Fitting a helical minibinder to a halobacterial transcriptional regulator

How do you cover a patch of protein where greasy side chains, a tyrosine and charges of both signs sit close together? A binder has to shield the hydrocarbon from water without stranding polar groups that need partners. That is the problem at this site on a transcriptional regulator from Halobacteria.

The target sequence, which may be one domain of the protein: MDDELGDIRYIINSKYREYVILDLSEGISYPTKIKDNHDARLPNISRALTELQERDVVEVVADEHPGKLYALTDYGETLVERMYEEELF

The starting minibinder, 67 residues long: VSPPLLRFLENAAEELIETEAAFLSAERNRGRVPKPDREEAEGKYRHAQQSLELAVYAVRGARRREQ

A model of the two together, with the target as the first chain:
Amino acid sequence: MDDELGDIRYIINSKYREYVILDLSEGISYPTKIKDNHDARLPNISRALTELQERDVVEVVADEHPGKLYALTDYGETLVERMYEEELF
Amino acid sequence: VSPPLLRFLENAAEELIETEAAFLSAERNRGRVPKPDREEAEGKYRHAQQSLELAVYAVRGARRREQ
């Protein structure tokens, strides 16, 4: 029924998933940029991106050498809008 | 080419110009600028270079697919 709340809880239960969402809410980004913005380690950011991709929250929008670019999906944008409206950030 | 991808390219180019100037300034002033600040400026410059490279290849790929 309320799959959005479940996915929102999934995001906020990991600081790494939160970092990813915060960065992608500002636009297209990539793992090294996200990790540097939040003083995190690349494996944790990469894992968070994979987890959010599996839930259709983020997607790969370019997959060219030398790496992948990520963005929020339409669903991911819906989640972020709801998180802001309900002050869950 | 999508507007968000073009904006990413534009931002990367602007970031590169700004971070190159900051990095070169920090290097010229090694005796006055603390090491952590010089390392931050260098990191931001390398990050901007990576962003621009990714953006250029992504835009080139998108243009090929639009043919």

All structures and changes in binding here come from computation, not measurement.

At the start, the binder's first helix rests Leu5 and Phe8 on target Ile28, with Phe8 also reaching target Tyr30 and Leu69. Its second helix runs past target Tyr30 and Pro66 to a salt bridge with target Glu64. Each round makes swaps in the best design so far.

Problem: In round 1, is Ser51Ile likely to strengthen binding?

Solution: No, it probably weakens it, and serine stays. Ser51, on the binder's second helix, hydrogen bonds to target Tyr30 through both backbone and side chain. Isoleucine still touches the tyrosine but makes neither bond, and binder Gln50 and Leu54 lose their hold on it too.

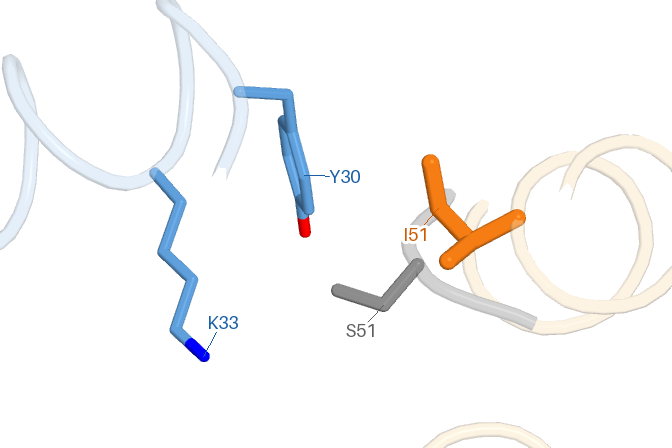
Ser51Ile beside target Tyr30 and Lys33, with the old side chain gray, the new one orange and target residues blue. Each close-up shows one of several predicted models, with close polar atoms joined by dashes; only those that persist from model to model count as bonds in the text.

Problem: In round 2, what does Gln50Leu do to affinity for the target?

Solution: It raises predicted affinity, giving a new best design so far. Both side chains lie against target Tyr30 and Thr32 from the second helix, but leucine plausibly covers them without the cost of partly burying an amide. The gain comes even though binder Tyr57 loses contact with target Pro66.

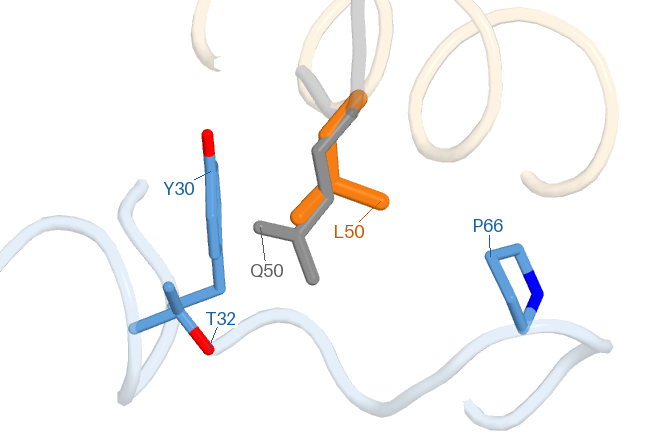
Gln50Leu with target Tyr30, Thr32 and Pro66.

Problem: In round 3, how would Phe8Lys, Glu53Met and Ala58Met change engagement with the target?

Solution: They weaken predicted engagement sharply and are dropped. The binder no longer settles into a reliable pose. Lysine puts a charge where Phe8 meets target Ile28, Tyr30 and Leu69, a plausible cause, but the methionines, near target Pro66 and Ala62, may share the blame.

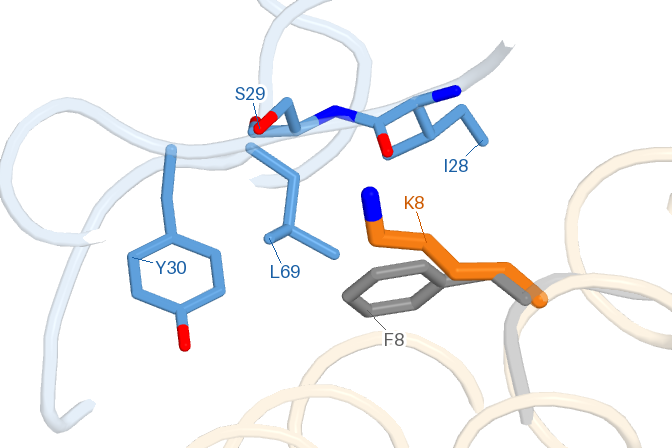
Phe8Lys laid onto the earlier design's pose, with target Ile28, Ser29, Tyr30 and Leu69.

Problem: In round 4, would Glu15Asp disrupt binding?

Solution: No, predicted binding looks undisturbed, though the swap is not kept. Glu15, on the binder's first helix, only grazes target Lys33. The shorter aspartate has no lasting contact, which suggests that this touch is worth little.

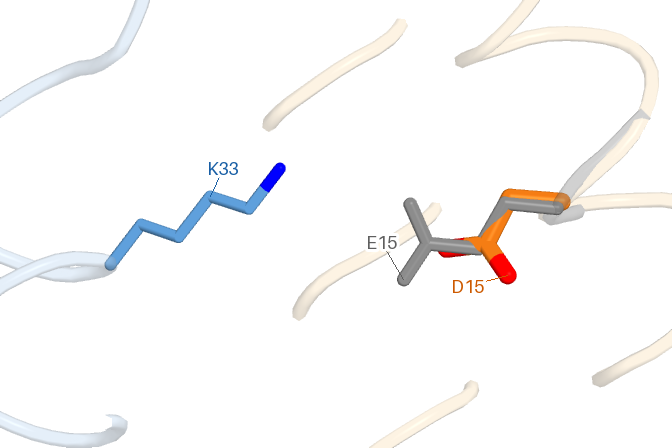
Glu15Asp near target Lys33.

Problem: In round 5, what is the expected outcome of Glu14Arg?

Solution: Probably diminished binding, so glutamate stays. The swap reverses a charge on the first helix, but neither side chain holds on to the target, and the contacts do not explain the loss.

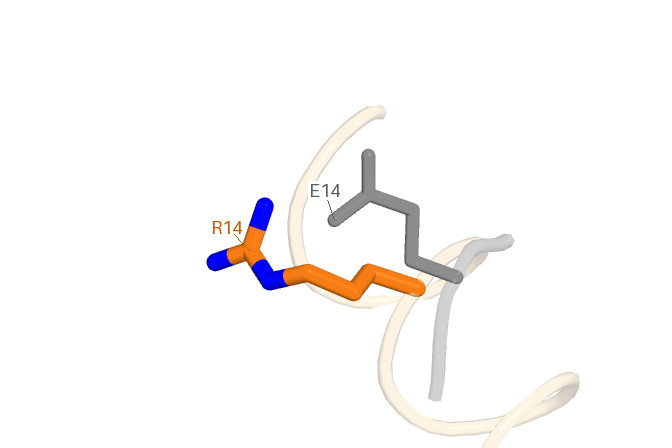
Glu14Arg, with no target residue near enough to draw.

Problem: In round 6, would Pro4Ser, Leu5Glu and Leu50His make the binder better?

Solution: Probably not; it looks far worse, cannot be placed with confidence and is discarded. Binder Pro4 only brushes target Ile28, while Leu5 rests on it and Leu50 covers target Tyr30 and Thr32. Making both leucines polar may strip away hydrophobic contact, though no single swap can be blamed.

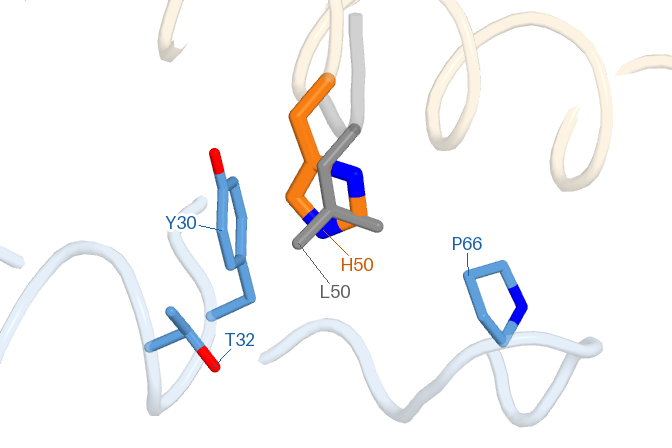
Leu50His with target Tyr30, Thr32 and Pro66.

Problem: In round 7, are Phe8Val, Ser51Ile and Gly61Tyr likely to strengthen binding?

Solution: No, they probably weaken it severely, and none is kept. No dependable pose emerges. Ser51Ile is already unfavorable alone; in addition, valine may leave a gap over target Ile28 and Leu69, and tyrosine may crowd target Glu64.

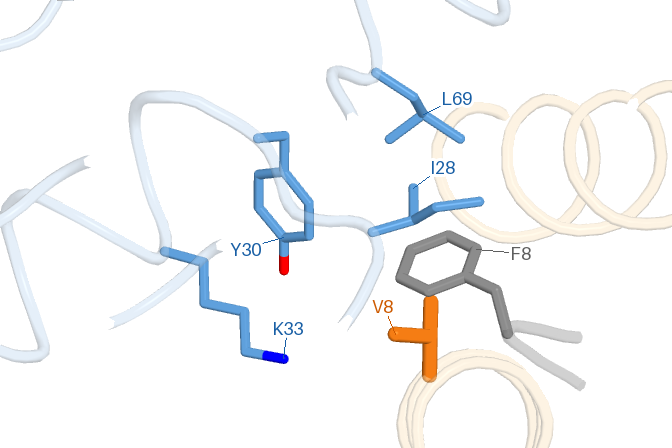
Phe8Val with target Ile28, Tyr30, Lys33 and Leu69.

Problem: In round 8, what do Phe8His, Leu54Tyr and Tyr57Lys do to affinity?

Solution: They lower predicted affinity greatly and are set aside. Binder Leu54 normally nestles among target Tyr30, Pro66, Gly67 and Leu69, sharing two partners with binder Phe8, while Tyr57 leans on target His65. Extra bulk and polarity could spoil that cluster, but the variant's placement is too uncertain to say how.

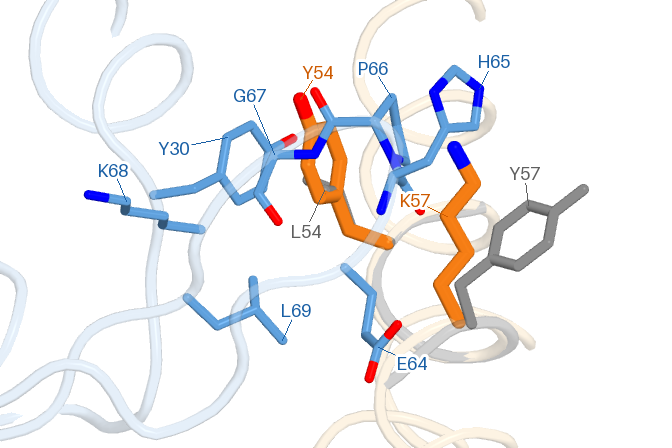
Leu54Tyr and Tyr57Lys laid onto the earlier design's pose, with target Tyr30 and the stretch from Glu64 to Leu69.

Problem: In round 9, how would Pro4Glu, Lys44Arg and His47Gln change engagement?

Solution: They strengthen predicted engagement, and all three join Leu50 in the best design so far. On the second helix, Gln47 keeps the backbone hydrogen bond to target Tyr30, gives up histidine's bond and packing with target Asp36, and lies against target Lys33. Binder Ser51 regains its backbone bond to Tyr30, while binder Leu5 leaves target Ile28. Glu4, like the proline, only skims Ile28, and position 44 still has no stable partner. The changes around Tyr30 may explain the gain, but the credit belongs to the set.

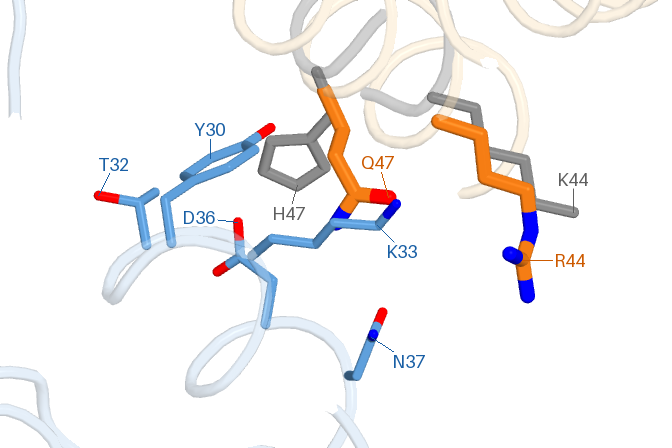
His47Gln and Lys44Arg with target Tyr30, Thr32, Lys33, Asp36 and Asn37.

Problem: In round 10, would Tyr45His, Tyr57Arg and Arg65Glu disrupt binding?

Solution: Yes, binding is predicted to suffer, so they are dropped. Arg65Glu removes a salt bridge to target Glu64 and substitutes a like charge. Tyr57Arg trades packing on target His65 for a hydrogen bond to its backbone. Either could matter, whereas binder position 45 has no steady contact before or after.

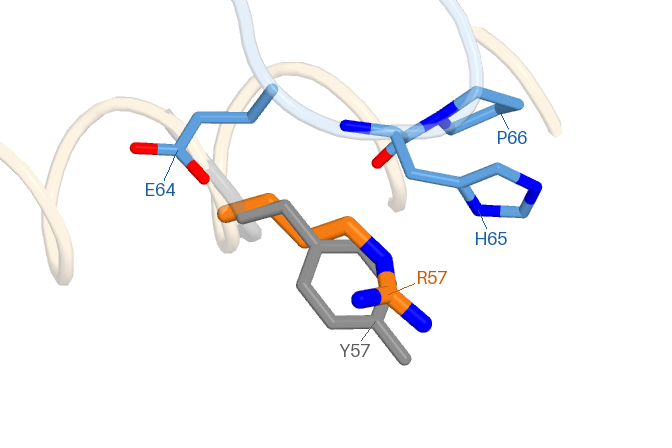
Tyr57Arg with target Glu64, His65 and Pro66.

Problem: In round 11, what is the expected outcome of Ala58Leu?

Solution: Probably much diminished binding, and alanine stays. From the second helix, its methyl group just reaches target Ala62, Glu64 and Leu69. With leucine there is no convincing pose, which suggests that light contact need not mean spare room.

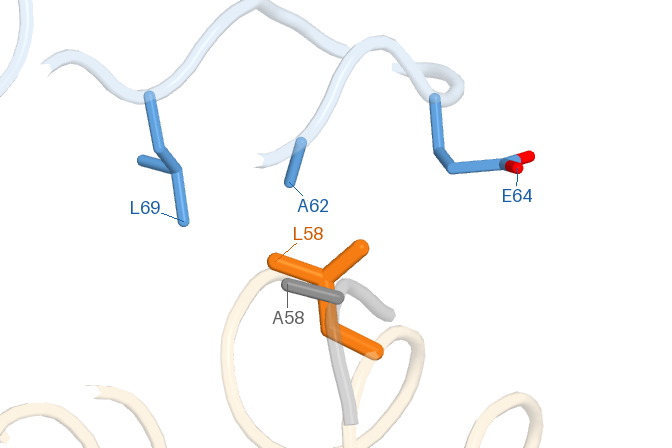
Ala58Leu with target Ala62, Glu64 and Leu69.

Problem: In round 12, would Gly61Ala make the binder better?

Solution: Probably not; it looks about the same, and glycine remains. The added methyl, late in the second helix, meets target Glu64, but binder Arg64 loses the salt bridge it now makes to that residue. The two effects may cancel.

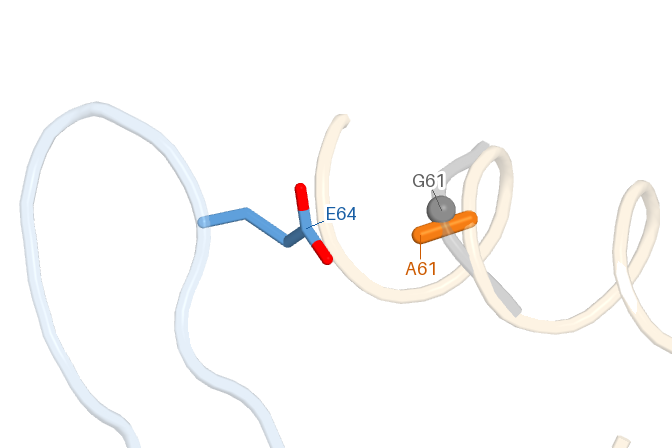
Gly61Ala beside target Glu64.

Problem: In round 13, are Glu27Arg, Glu40Arg and Gly61Ala likely to strengthen binding?

Solution: No, they are probably neutral and are not adopted. Alanine makes the same trade at target Glu64 as before. The two charge reversals, one on each binder helix, make no lasting target contact and seem to add little.

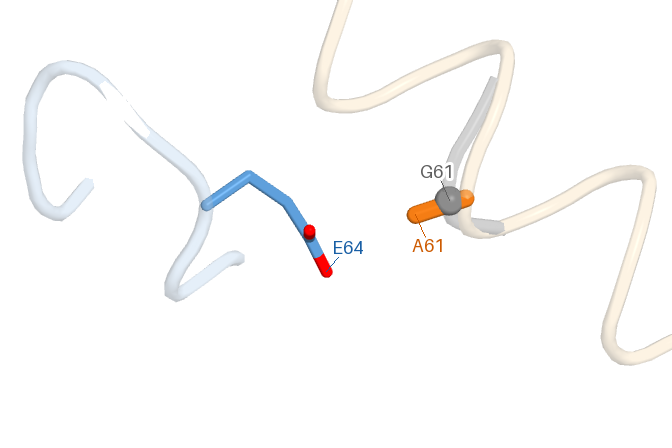
Gly61Ala in this variant, with target Glu64.

Problem: In round 14, what do Phe8Tyr, Tyr57Phe and Arg64Lys do to affinity?

Solution: They lower predicted affinity and are rejected. Each looks conservative, yet each loses something. Tyr8 keeps target Ile28 and Leu69 but misses Tyr30, Phe57 only brushes target His65 and its neighbors, and Lys64 lacks the salt bridge to target Glu64. Binder Glu4 settles onto Ile28, apparently without making up the difference.

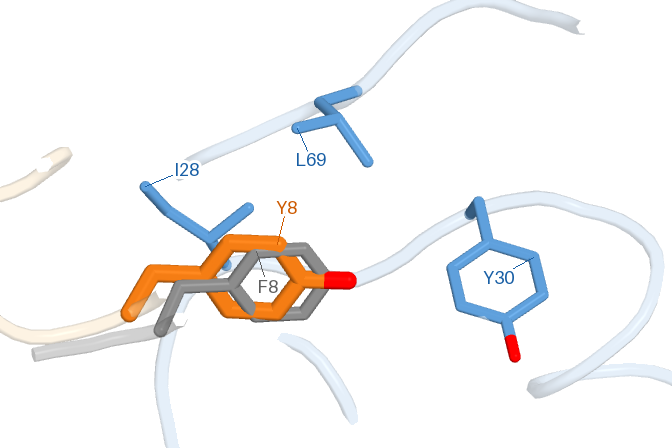
Phe8Tyr with target Ile28, Tyr30 and Leu69.

Problem: In round 15, how would Ser51Ile change engagement in the present design?

Solution: It weakens predicted engagement, this time greatly, so serine stays. Both of serine's hydrogen bonds to target Tyr30 vanish again. Binder Gln47 lets go of target Tyr30 and Lys33, and binder Leu50 slips off Tyr30, although Glu4 and Leu5 gain contact with target Ile28. The bulkier side chain may be nudging the second helix away from the tyrosine.

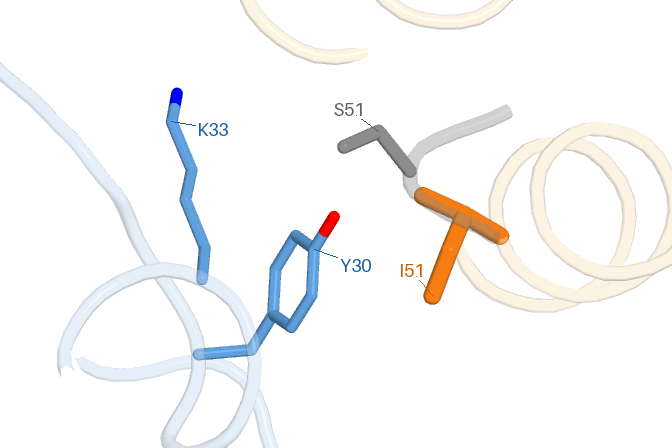
Ser51Ile with target Tyr30 and Lys33.

Problem: In round 16, would Leu54Asp disrupt binding?

Solution: Yes, predicted binding is badly disrupted, and leucine is retained. The model finds no trustworthy pose. Aspartate brings a charge to the spot among target Tyr30, Pro66, Gly67 and Leu69, where it would presumably shed water without finding a compensating partner.

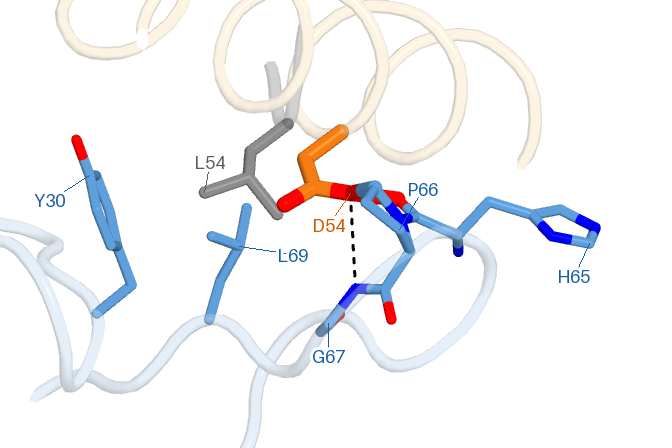
Leu54Asp with target Tyr30, His65, Pro66, Gly67 and Leu69.

Problem: In round 17, what is the expected outcome of Asn11Asp?

Solution: Probably unchanged binding, and asparagine stays. Neither residue at this first-helix position engages the target steadily, which may be why the added charge is tolerated.

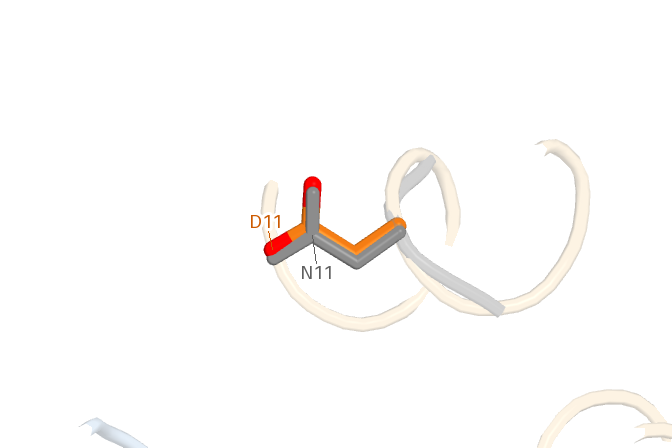
Asn11Asp, with no target residue close enough to show.

Problem: In round 18, would Ala58Val make the binder better?

Solution: Probably not; it looks far worse and is not kept. Valine makes fuller contact than alanine with target Ala62, Glu64 and Leu69. Meanwhile, binder Glu53, Leu54 and Tyr57 lose target Pro66, Gly67 and His65, respectively. Bulk here seems to prop the helix off the target's loop, which would also fit the leucine and methionine results.

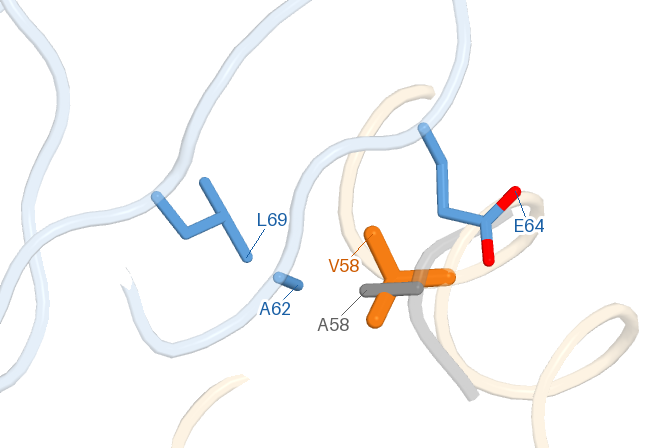
Ala58Val with target Ala62, Glu64 and Leu69.

The best design overall comes from round 9. It carries Pro4Glu, Lys44Arg, His47Gln and Gln50Leu, has a confidently modelled interface and is predicted to be far better than the start.

Its sequence: VSPELLRFLENAAEELIETEAAFLSAERNRGRVPKPDREEAEGRYRQAQLSLELAVYAVRGARRREQ

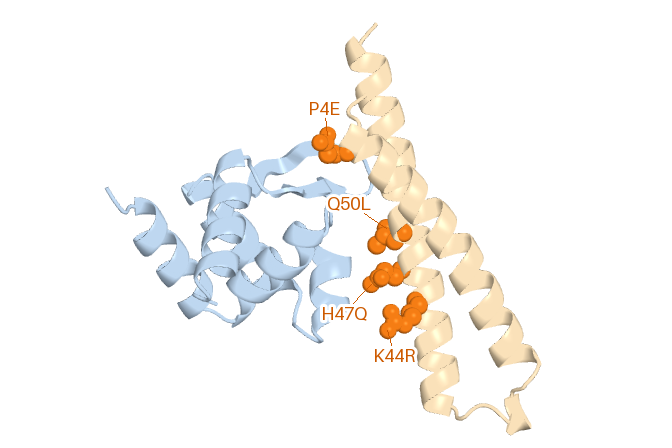
The whole final complex, with the target pale blue, the binder pale orange and side chains that differ from the start as orange spheres.

So what does this target want? The predictions favor a hydrophobic center built around target Tyr30, with binder Phe8 also covering target Ile28 and Leu69, Leu50 reaching target Thr32, and Leu54 spanning to target Pro66, Gly67 and Leu69. Beside these, they favor a small, hydrogen-bonding serine at binder position 51 and a backbone bond from position 47 to the same tyrosine. Along the edge, the favored design rests Glu53 on target Pro66 and Tyr57 on target His65, and pairs its Arg64 and Arg65 with target Glu64.

The predictions argue against isoleucine at binder position 51, aspartate at 54, side chains larger than alanine at 58 and, for unclear reasons, arginine at 14. They also lean toward keeping Phe8, Tyr57 and the two bridging arginines, though those are changed only alongside other swaps.